Client: The target is large ribosomal subunit protein eL30.

Target sequence: MAPVKSQESINQKLALVIKSGKYTLGYKSTVKSLRQGKSKLIIIAANTPVLRKSELEYYAMLSKTKVYYFQGGNNELGTAVGKLFRVGVVSILEAGDSDILTTLA

Starting minibinder: QEEEEEEEEEDEAEIAFLRAVDRLLEDLGPERRRRYRRIFRRFFRRRKAAGVDPFDAFEAFIEILEAILEEEEEEEEEQ

This is the structural model for those sequences.
């Protein structure tokens, strides 16, 4: 069977959130979801500038939201969430059928 | 079997704020890092005491920090 903790496994869990859950992409909408207390997990691309990464980490702490550091850049994260553009941060509001929150939380 | 929570003088928000300050200032020399850290700790505490929303306080900090870093970079380059 495939490795359980590989990046490929995380990508599969993300894809299921995209299909069956609630999420938002991008810095502004992620911050909004954190302010509103709606985010359950945020995922930050590895090449996120330190300033923005620090902001996201601080906001996540304020809202008691877990942070996962994606082992790929914004190109890879964009592909993982099924987009043709770069995605620097993803906010997961509802996991749907995915076990991503129980796995990464 | 209950665990008591220990009330820190610096709450979780202040601790996280200072961690962000330390990370964002890591490229400065140790003397400047220490000086700005004290300034920003005071900044944070004043905003907290005034009841400023922590999200807004952090945004204000970032704007100030960006201006400081830009000014220092220009100063070093254009001497």
């Amino acid at each position: 069977m495939a490795p359980v903790k590989s990046q490929e496994s995380i990508n599969q869990k993300l894809a299921l959130v995209i299909k069956s859950g609630k999420y938002t992409l991008g810095y502004k909408s992620t911050v909004k979801s954190l302010r509103q207390g709606k985010s359950k997990l945020i995922i930050i691309a590895a090449n996120t500038p330190v300033l923005r990464k620090s902001e996201l980490e601080y906001y996540a702490m304020l809202s008691k939201t877990k942070v996962y550091y994606f082992q790929g850049g914004n190109n890879e994260l964009g592909t993982a969430v099924g987009k043709l553009f770069r995605v620097g941060v993803v906010s997961i509001l509802e996991a749907g059928d995915s076990d991503i929150l129980t796995t990464l939380a | 079997q209950e665990e008591e929570e220990e009330e820190e003088e610096e709450d979780e928000a202040e601790i996280a704020f200072l961690r962000a300050v330390d990370r964002l200032l890591e490229d400065l020399g140790p003397e400047r890092r220490r000086r700005y850290r004290r300034i920003f700790r005071r900044f944070f505490r004043r905003r907290k005491a005034a009841g400023v929303d922590p999200f807004d306080a952090f945004e204000a900090f970032i704007e100030i920090l960006e201006a400081i870093l830009e000014e220092e970079e220009e100063e070093e380059e254009e001497q």

Consultant: Every structure and every change in binding here is a prediction, not a measurement.

Client: The first trial is Phe55→Trp in the binder's third helix, where the phenylalanine rests against the target's Leu34, Arg35, Tyr59 and Leu62. What happens?

Consultant: Predicted binding is far weaker than for the starting design. No reliable bound arrangement emerges, perhaps because the larger ring crowds this patch.

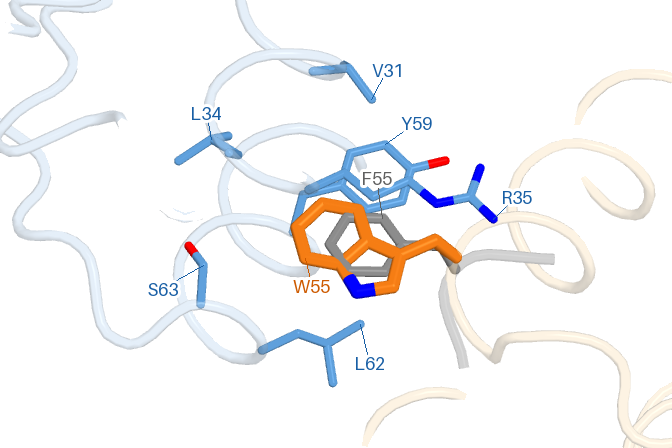
Phe55→Trp, with the old side chain gray, the new one orange, and target residues including Leu34, Arg35, Tyr59 and Leu62 blue. The close-ups each come from a single predicted structure, whose polar contacts are dashed; the discussion ignores those that don't recur across predictions.

Client: What about Phe17→Trp in the first helix? Phe17 touches the target's Tyr58.

Consultant: It scores below the start. The binder's placement becomes uncertain, so a poor fit of the wider ring is only a guess.

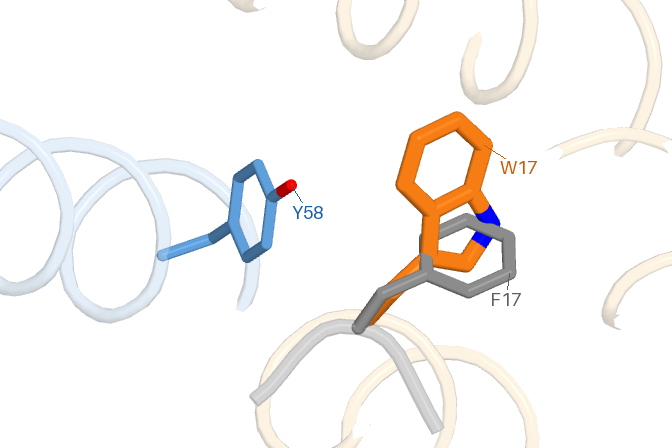
Phe17→Trp laid onto the earlier pose, beside target Tyr58.

Client: Next come Phe17→Ile, Pro54→Trp and Ile62→Tyr together. On the target, Phe17 meets Tyr58, Pro54 meets Leu62, and Ile62 meets Leu51 and Glu55.

Consultant: The combination is predicted to destabilize the complex greatly. It yields no dependable structure, and no single mutation can be blamed.

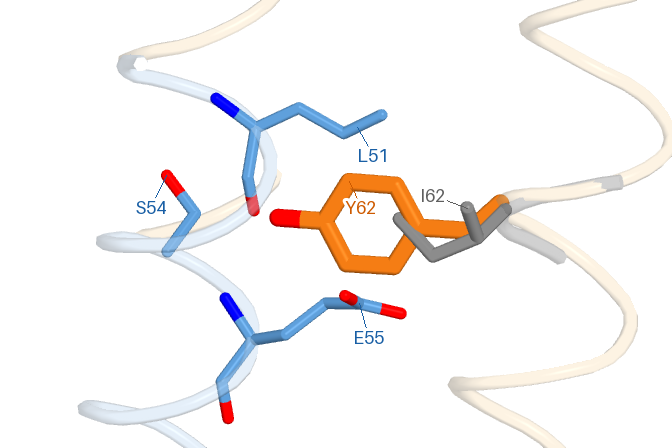
Ile62→Tyr laid onto the earlier pose, near target Leu51, Ser54 and Glu55.

Client: And Phe55→Ile, in the patch around the target's Leu34 and Tyr59?

Consultant: That scores far below the start, with no trustworthy contacts to inspect. Isoleucine is hydrophobic too, but its short, branched shape probably cannot cover the surface a flat ring does.

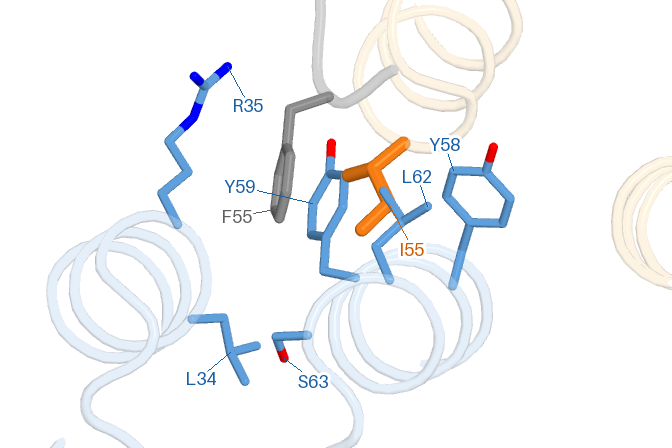
Phe55→Ile overlaid on the earlier pose, among target Leu34, Arg35, Tyr59 and Leu62.

Client: The binder's Ala13, in the first helix, only grazes the target's Tyr58 and Met61. How does Ala13→Asn fare?

Consultant: Predicted binding is much weaker. The docking is unresolved, though asparagine is polar and forms helices less readily than alanine, and either could matter.

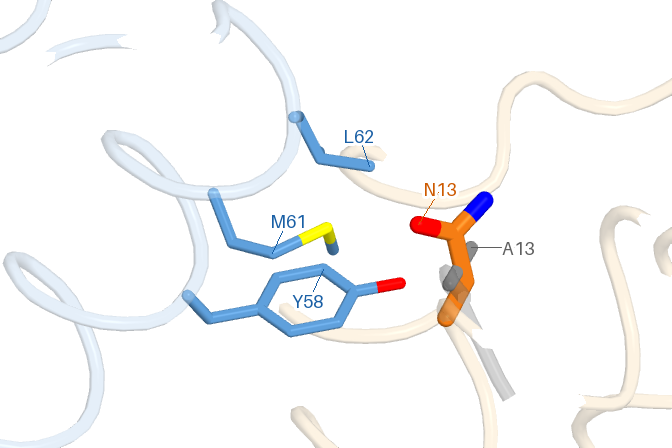
Ala13→Asn overlaid on the earlier pose, near target Tyr58, Met61 and Leu62.

Client: And Ala13→Pro, at that same light contact?

Consultant: It scores far below the start and cannot be placed reliably. Proline lacks the backbone hydrogen used in helical hydrogen bonds, so it may distort the helix.

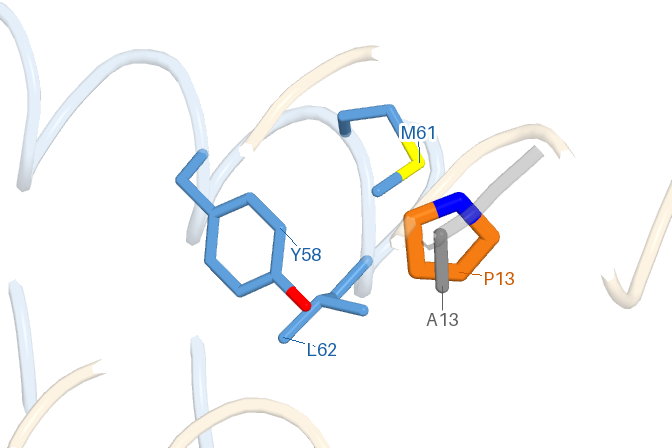
Ala13→Pro laid onto the earlier pose, near target Tyr58, Met61 and Leu62.

Client: Phe55→Asp puts an acid where the ring touches the target's Arg35 and its hydrophobic neighbors. What follows?

Consultant: The mutation is predicted to destabilize the complex severely, leaving no clear binding mode. Any attraction to the arginine probably cannot repay losing the ring and putting a charge against leucines.

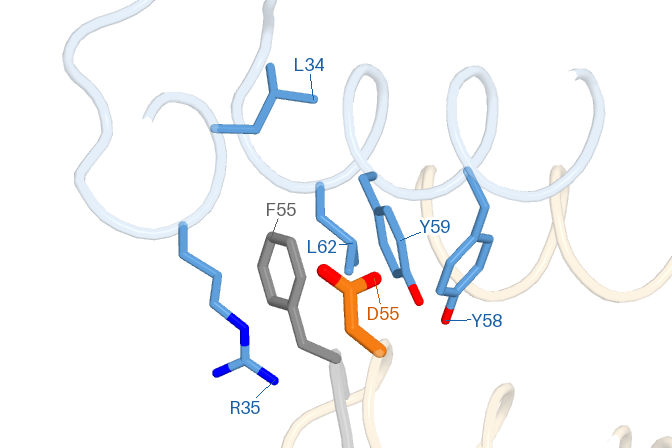
Phe55→Asp laid onto the earlier pose, among target Leu34, Arg35, Tyr59 and Leu62.

Client: What of Leu28→Met, in a binder loop with no consistent target contact?

Consultant: It scores above the start, giving a new best design so far. Met28 makes no lasting contact either, so the interface doesn't explain the gain.

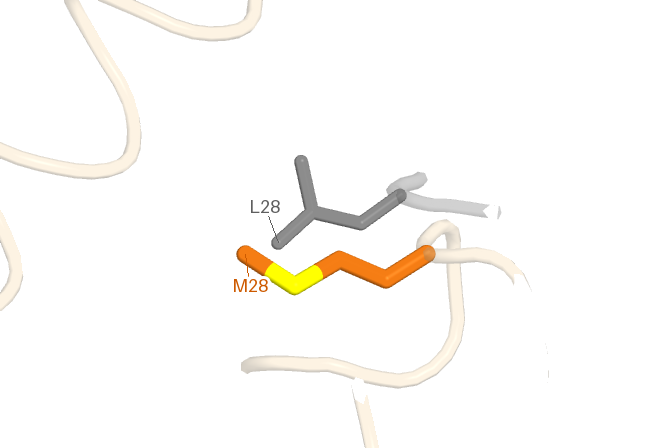
Leu28→Met, with no target residue close enough to draw.

Client: With Met28 carried forward, what does Ala13→Pro do? The alanine now just brushes the target's Tyr58.

Consultant: Predicted binding is far weaker than for the best design so far. Placement is again uncertain, and helix distortion remains plausible.

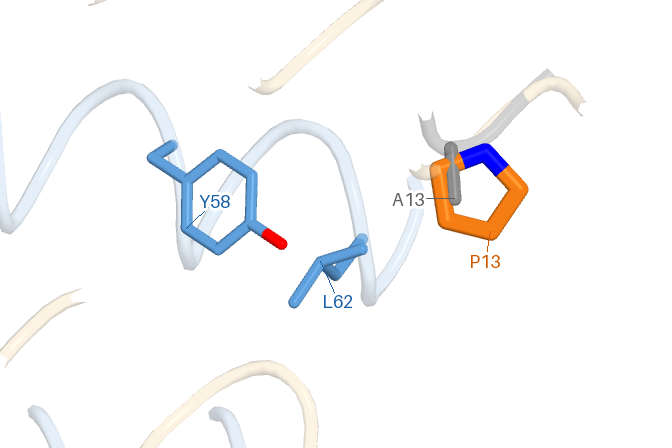
Ala13→Pro near target Tyr58 and Leu62.

Client: Now Phe55→Trp, Phe58→Met and Ile62→Met, all in the third helix. Phe55 occupies its usual patch, Phe58 touches target Glu55, Tyr58 and Tyr59, and Ile62 touches target Leu51 and Glu55.

Consultant: This trial scores below the best design so far. All three positions keep their partners, and Trp55 also reaches target Ser63. The binder's Ala20 replaces its Leu24 against target Ser54, and its Pro54 backbone hydrogen-bonds to target Tyr58. The flexible methionines may help accommodate tryptophan, but their effects aren't separated.

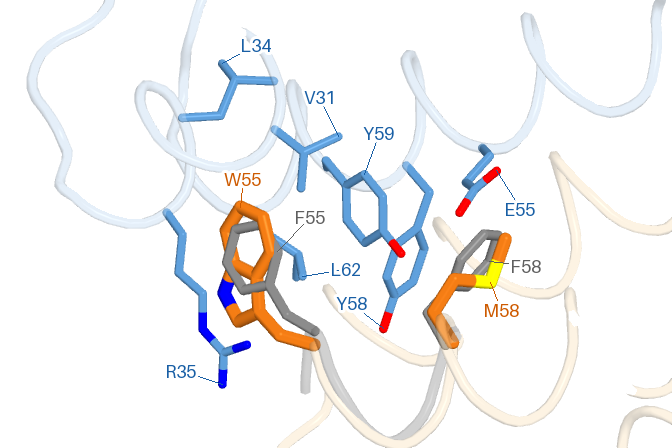
Phe55→Trp and Phe58→Met, with target residues including Leu34, Arg35, Glu55, Tyr58 and Tyr59.

Client: And Phe55→Trp alone on the Met28 design, where the ring still meets target Leu34, Arg35, Tyr59 and Leu62?

Consultant: Predicted binding is much weaker, without a credible bound structure. The loop mutation apparently does nothing to make room for tryptophan.

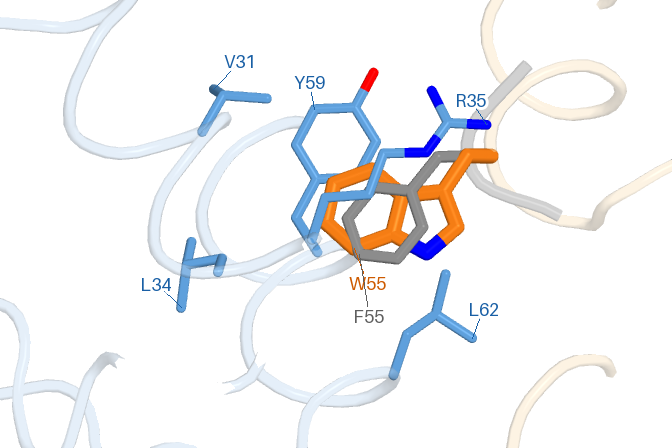
Phe55→Trp among target Val31, Leu34, Arg35, Tyr59 and Leu62.

Client: Next door, the binder's Asp56 forms a salt bridge with the target's Arg35. What about Asp56→Trp?

Consultant: It is predicted to destabilize the complex greatly. The new contacts are unknown, but tryptophan cannot form that salt bridge, and its bulk may also interfere.

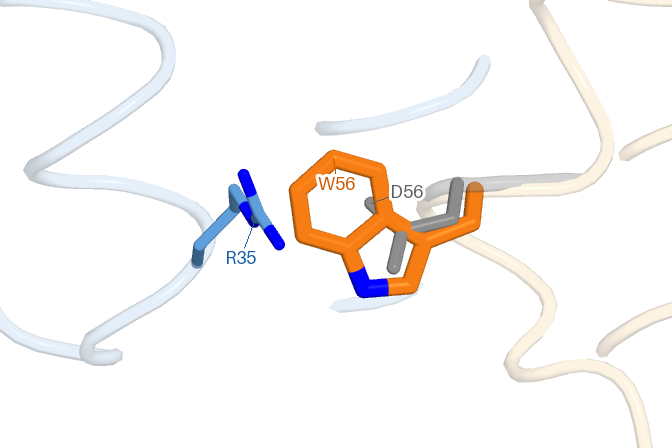
Asp56→Trp beside target Arg35.

Client: Then Leu24→Tyr, Pro54→Leu and Phe58→Met together. On the target, first-helix Leu24 touches Val50, Leu51 and Ser54; Pro54 touches Leu62; and Phe58 touches Glu55, Tyr58 and Tyr59.

Consultant: Predicted binding is stronger, and all three join Met28 in the best design so far. Tyr24 lies against target Leu51 and hydrogen-bonds to Glu55. Leu54 keeps target Leu62 and adds a backbone hydrogen bond to Tyr58, while Met58 holds target Tyr58 and Tyr59 but releases Glu55. The binder's Phe44 now reaches target Tyr58, and its Ile62 and Glu66 leave target Leu51. A closer fit around Tyr58 may be the reason, though the credit belongs to the set.

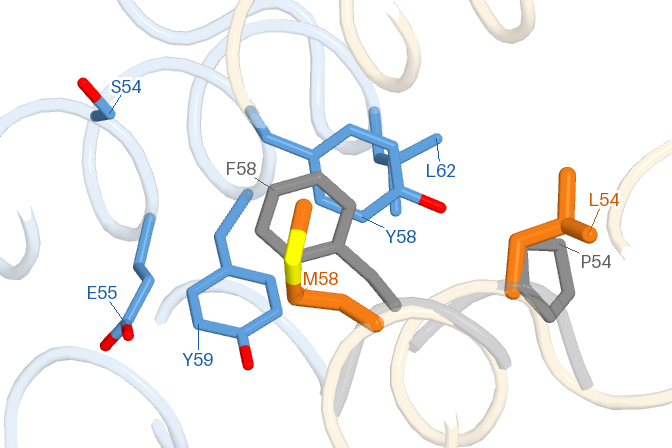
Phe58→Met and Pro54→Leu, with target Ser54, Glu55, Tyr58, Tyr59 and Leu62.

Client: The binder's Ala20, in the first helix, hardly reaches the target's Ser54. How does Ala20→Ile do?

Consultant: It scores below the best design so far. Ile20 contacts target Ser54, Glu55 and Tyr58, and the binder's Arg23 gains a hydrogen bond to that serine. Those additions don't explain the drop; branching close to the backbone may fit awkwardly here.

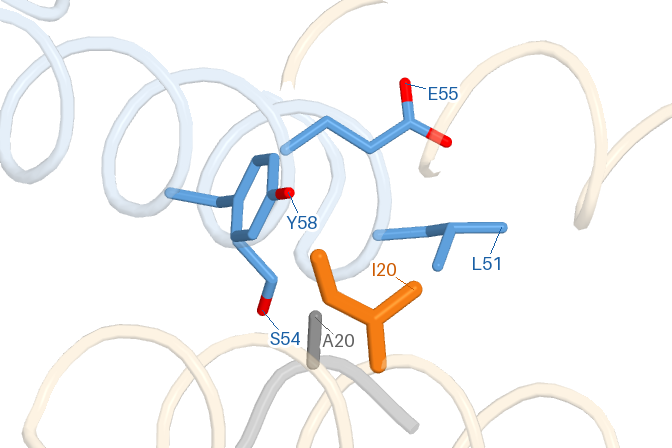
Ala20→Ile near target Leu51, Ser54, Glu55 and Tyr58.

Client: What about Phe55→Trp with Met58 in place? The phenylalanine now touches target Val31 as well as its usual partners.

Consultant: Predicted binding is far weaker, and the binder finds no convincing position. Tryptophan still seems too large, even with methionine nearby.

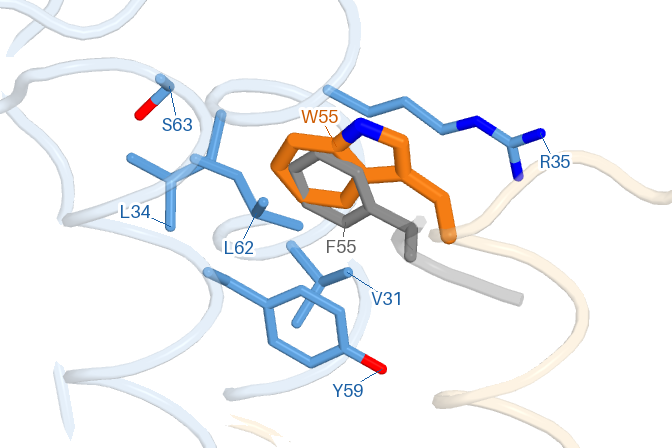
Phe55→Trp among target Val31, Leu34, Arg35, Tyr59, Leu62 and Ser63.

Client: Next are Ala16→Gly, Ala20→Ile and Tyr24→Leu, along the first helix. Ala16 sits against target Tyr58, Ala20 skims target Ser54, and Tyr24 engages target Leu51 and Glu55.

Consultant: Together they score far below the best design so far. Gly16 only grazes target Tyr58 and Met61, Ile20 meets target Ser54 and Tyr58, and Leu24 meets target Leu51 and Ser54. The binder's Arg23 gains polar bonds to target Ser54 and Glu57, and Met58 reaches target Glu55, but the hydrogen bonds from binder positions 24 and 54 disappear. Glycine may also loosen the helix, though its share isn't isolated.

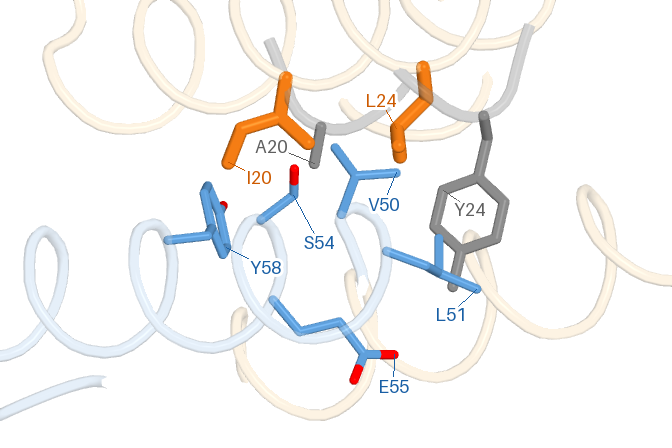
Tyr24→Leu and Ala20→Ile, with target Val50, Leu51, Ser54, Glu55 and Tyr58.

Client: And Ala20→Tyr, from that same faint contact with target Ser54?

Consultant: It is predicted to stabilize the complex and is carried forward. Tyr20 spreads across target Leu51, Ser54 and Glu55, while the binder's Tyr24 loses its hydrogen bond to that glutamate. Since isoleucine scores below alanine here, the flat ring's shape and reach probably matter more than added bulk.

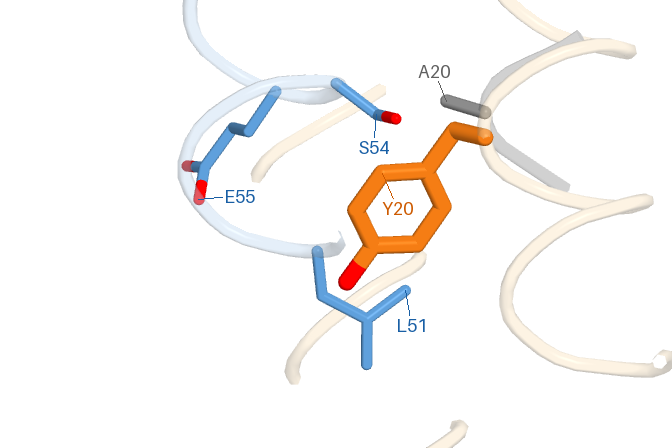
Ala20→Tyr beside target Leu51, Ser54 and Glu55.

Client: What does Tyr24→Leu do now, with that tyrosine touching only target Leu51?

Consultant: Predicted binding is essentially unchanged, so Tyr24 stays. Leucine touches the same target residue, suggesting that either side chain serves once Tyr20 is present.

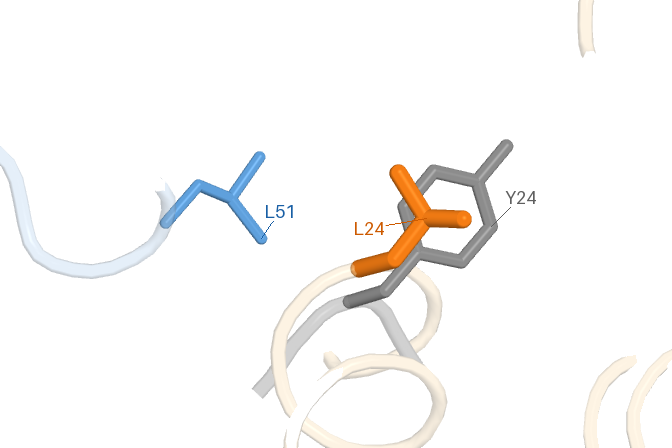
Tyr24→Leu beside target Leu51.

Client: Which design is best overall?

Consultant: The one carrying Ala20→Tyr, Leu24→Tyr, Leu28→Met, Pro54→Leu and Phe58→Met. It scores far above the start, and its interface is predicted with confidence.

Final sequence: QEEEEEEEEEDEAEIAFLRYVDRYLEDMGPERRRRYRRIFRRFFRRRKAAGVDLFDAMEAFIEILEAILEEEEEEEEEQ

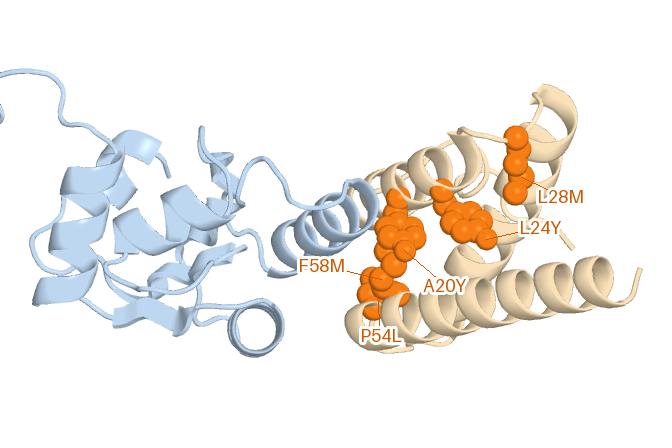
The final complex, with the target pale blue, the binder pale orange, and side chains that differ from the start as orange spheres.

Client: So what does this target want from a binder?

Consultant: The predictions favor phenylalanine at binder position 55, against target Leu34, Arg35, Tyr59 and Leu62. Nearby, the binder's acidic Asp53, Asp56 and Glu59 pair with target Arg35, although only Asp56 is probed by mutation.

They also favor surrounding target Tyr58 with the binder's small Ala16, aromatic Phe17 and Phe44, flexible Met58 and the backbone of Leu54. Leu54 and Met58 are supported only as a set with Tyr24. Tyrosine suits binder position 20, across target Leu51, Ser54 and Glu55, after which position 24 accepts tyrosine or leucine. The binder's Met28 is favored for reasons the contacts don't reveal.

The predictions argue against tryptophan at binder positions 17, 55 and 56, isoleucine or aspartate at 55, isoleucine at 20, and asparagine or proline in place of Ala13. Extra contacts alone do not ensure stronger predicted binding.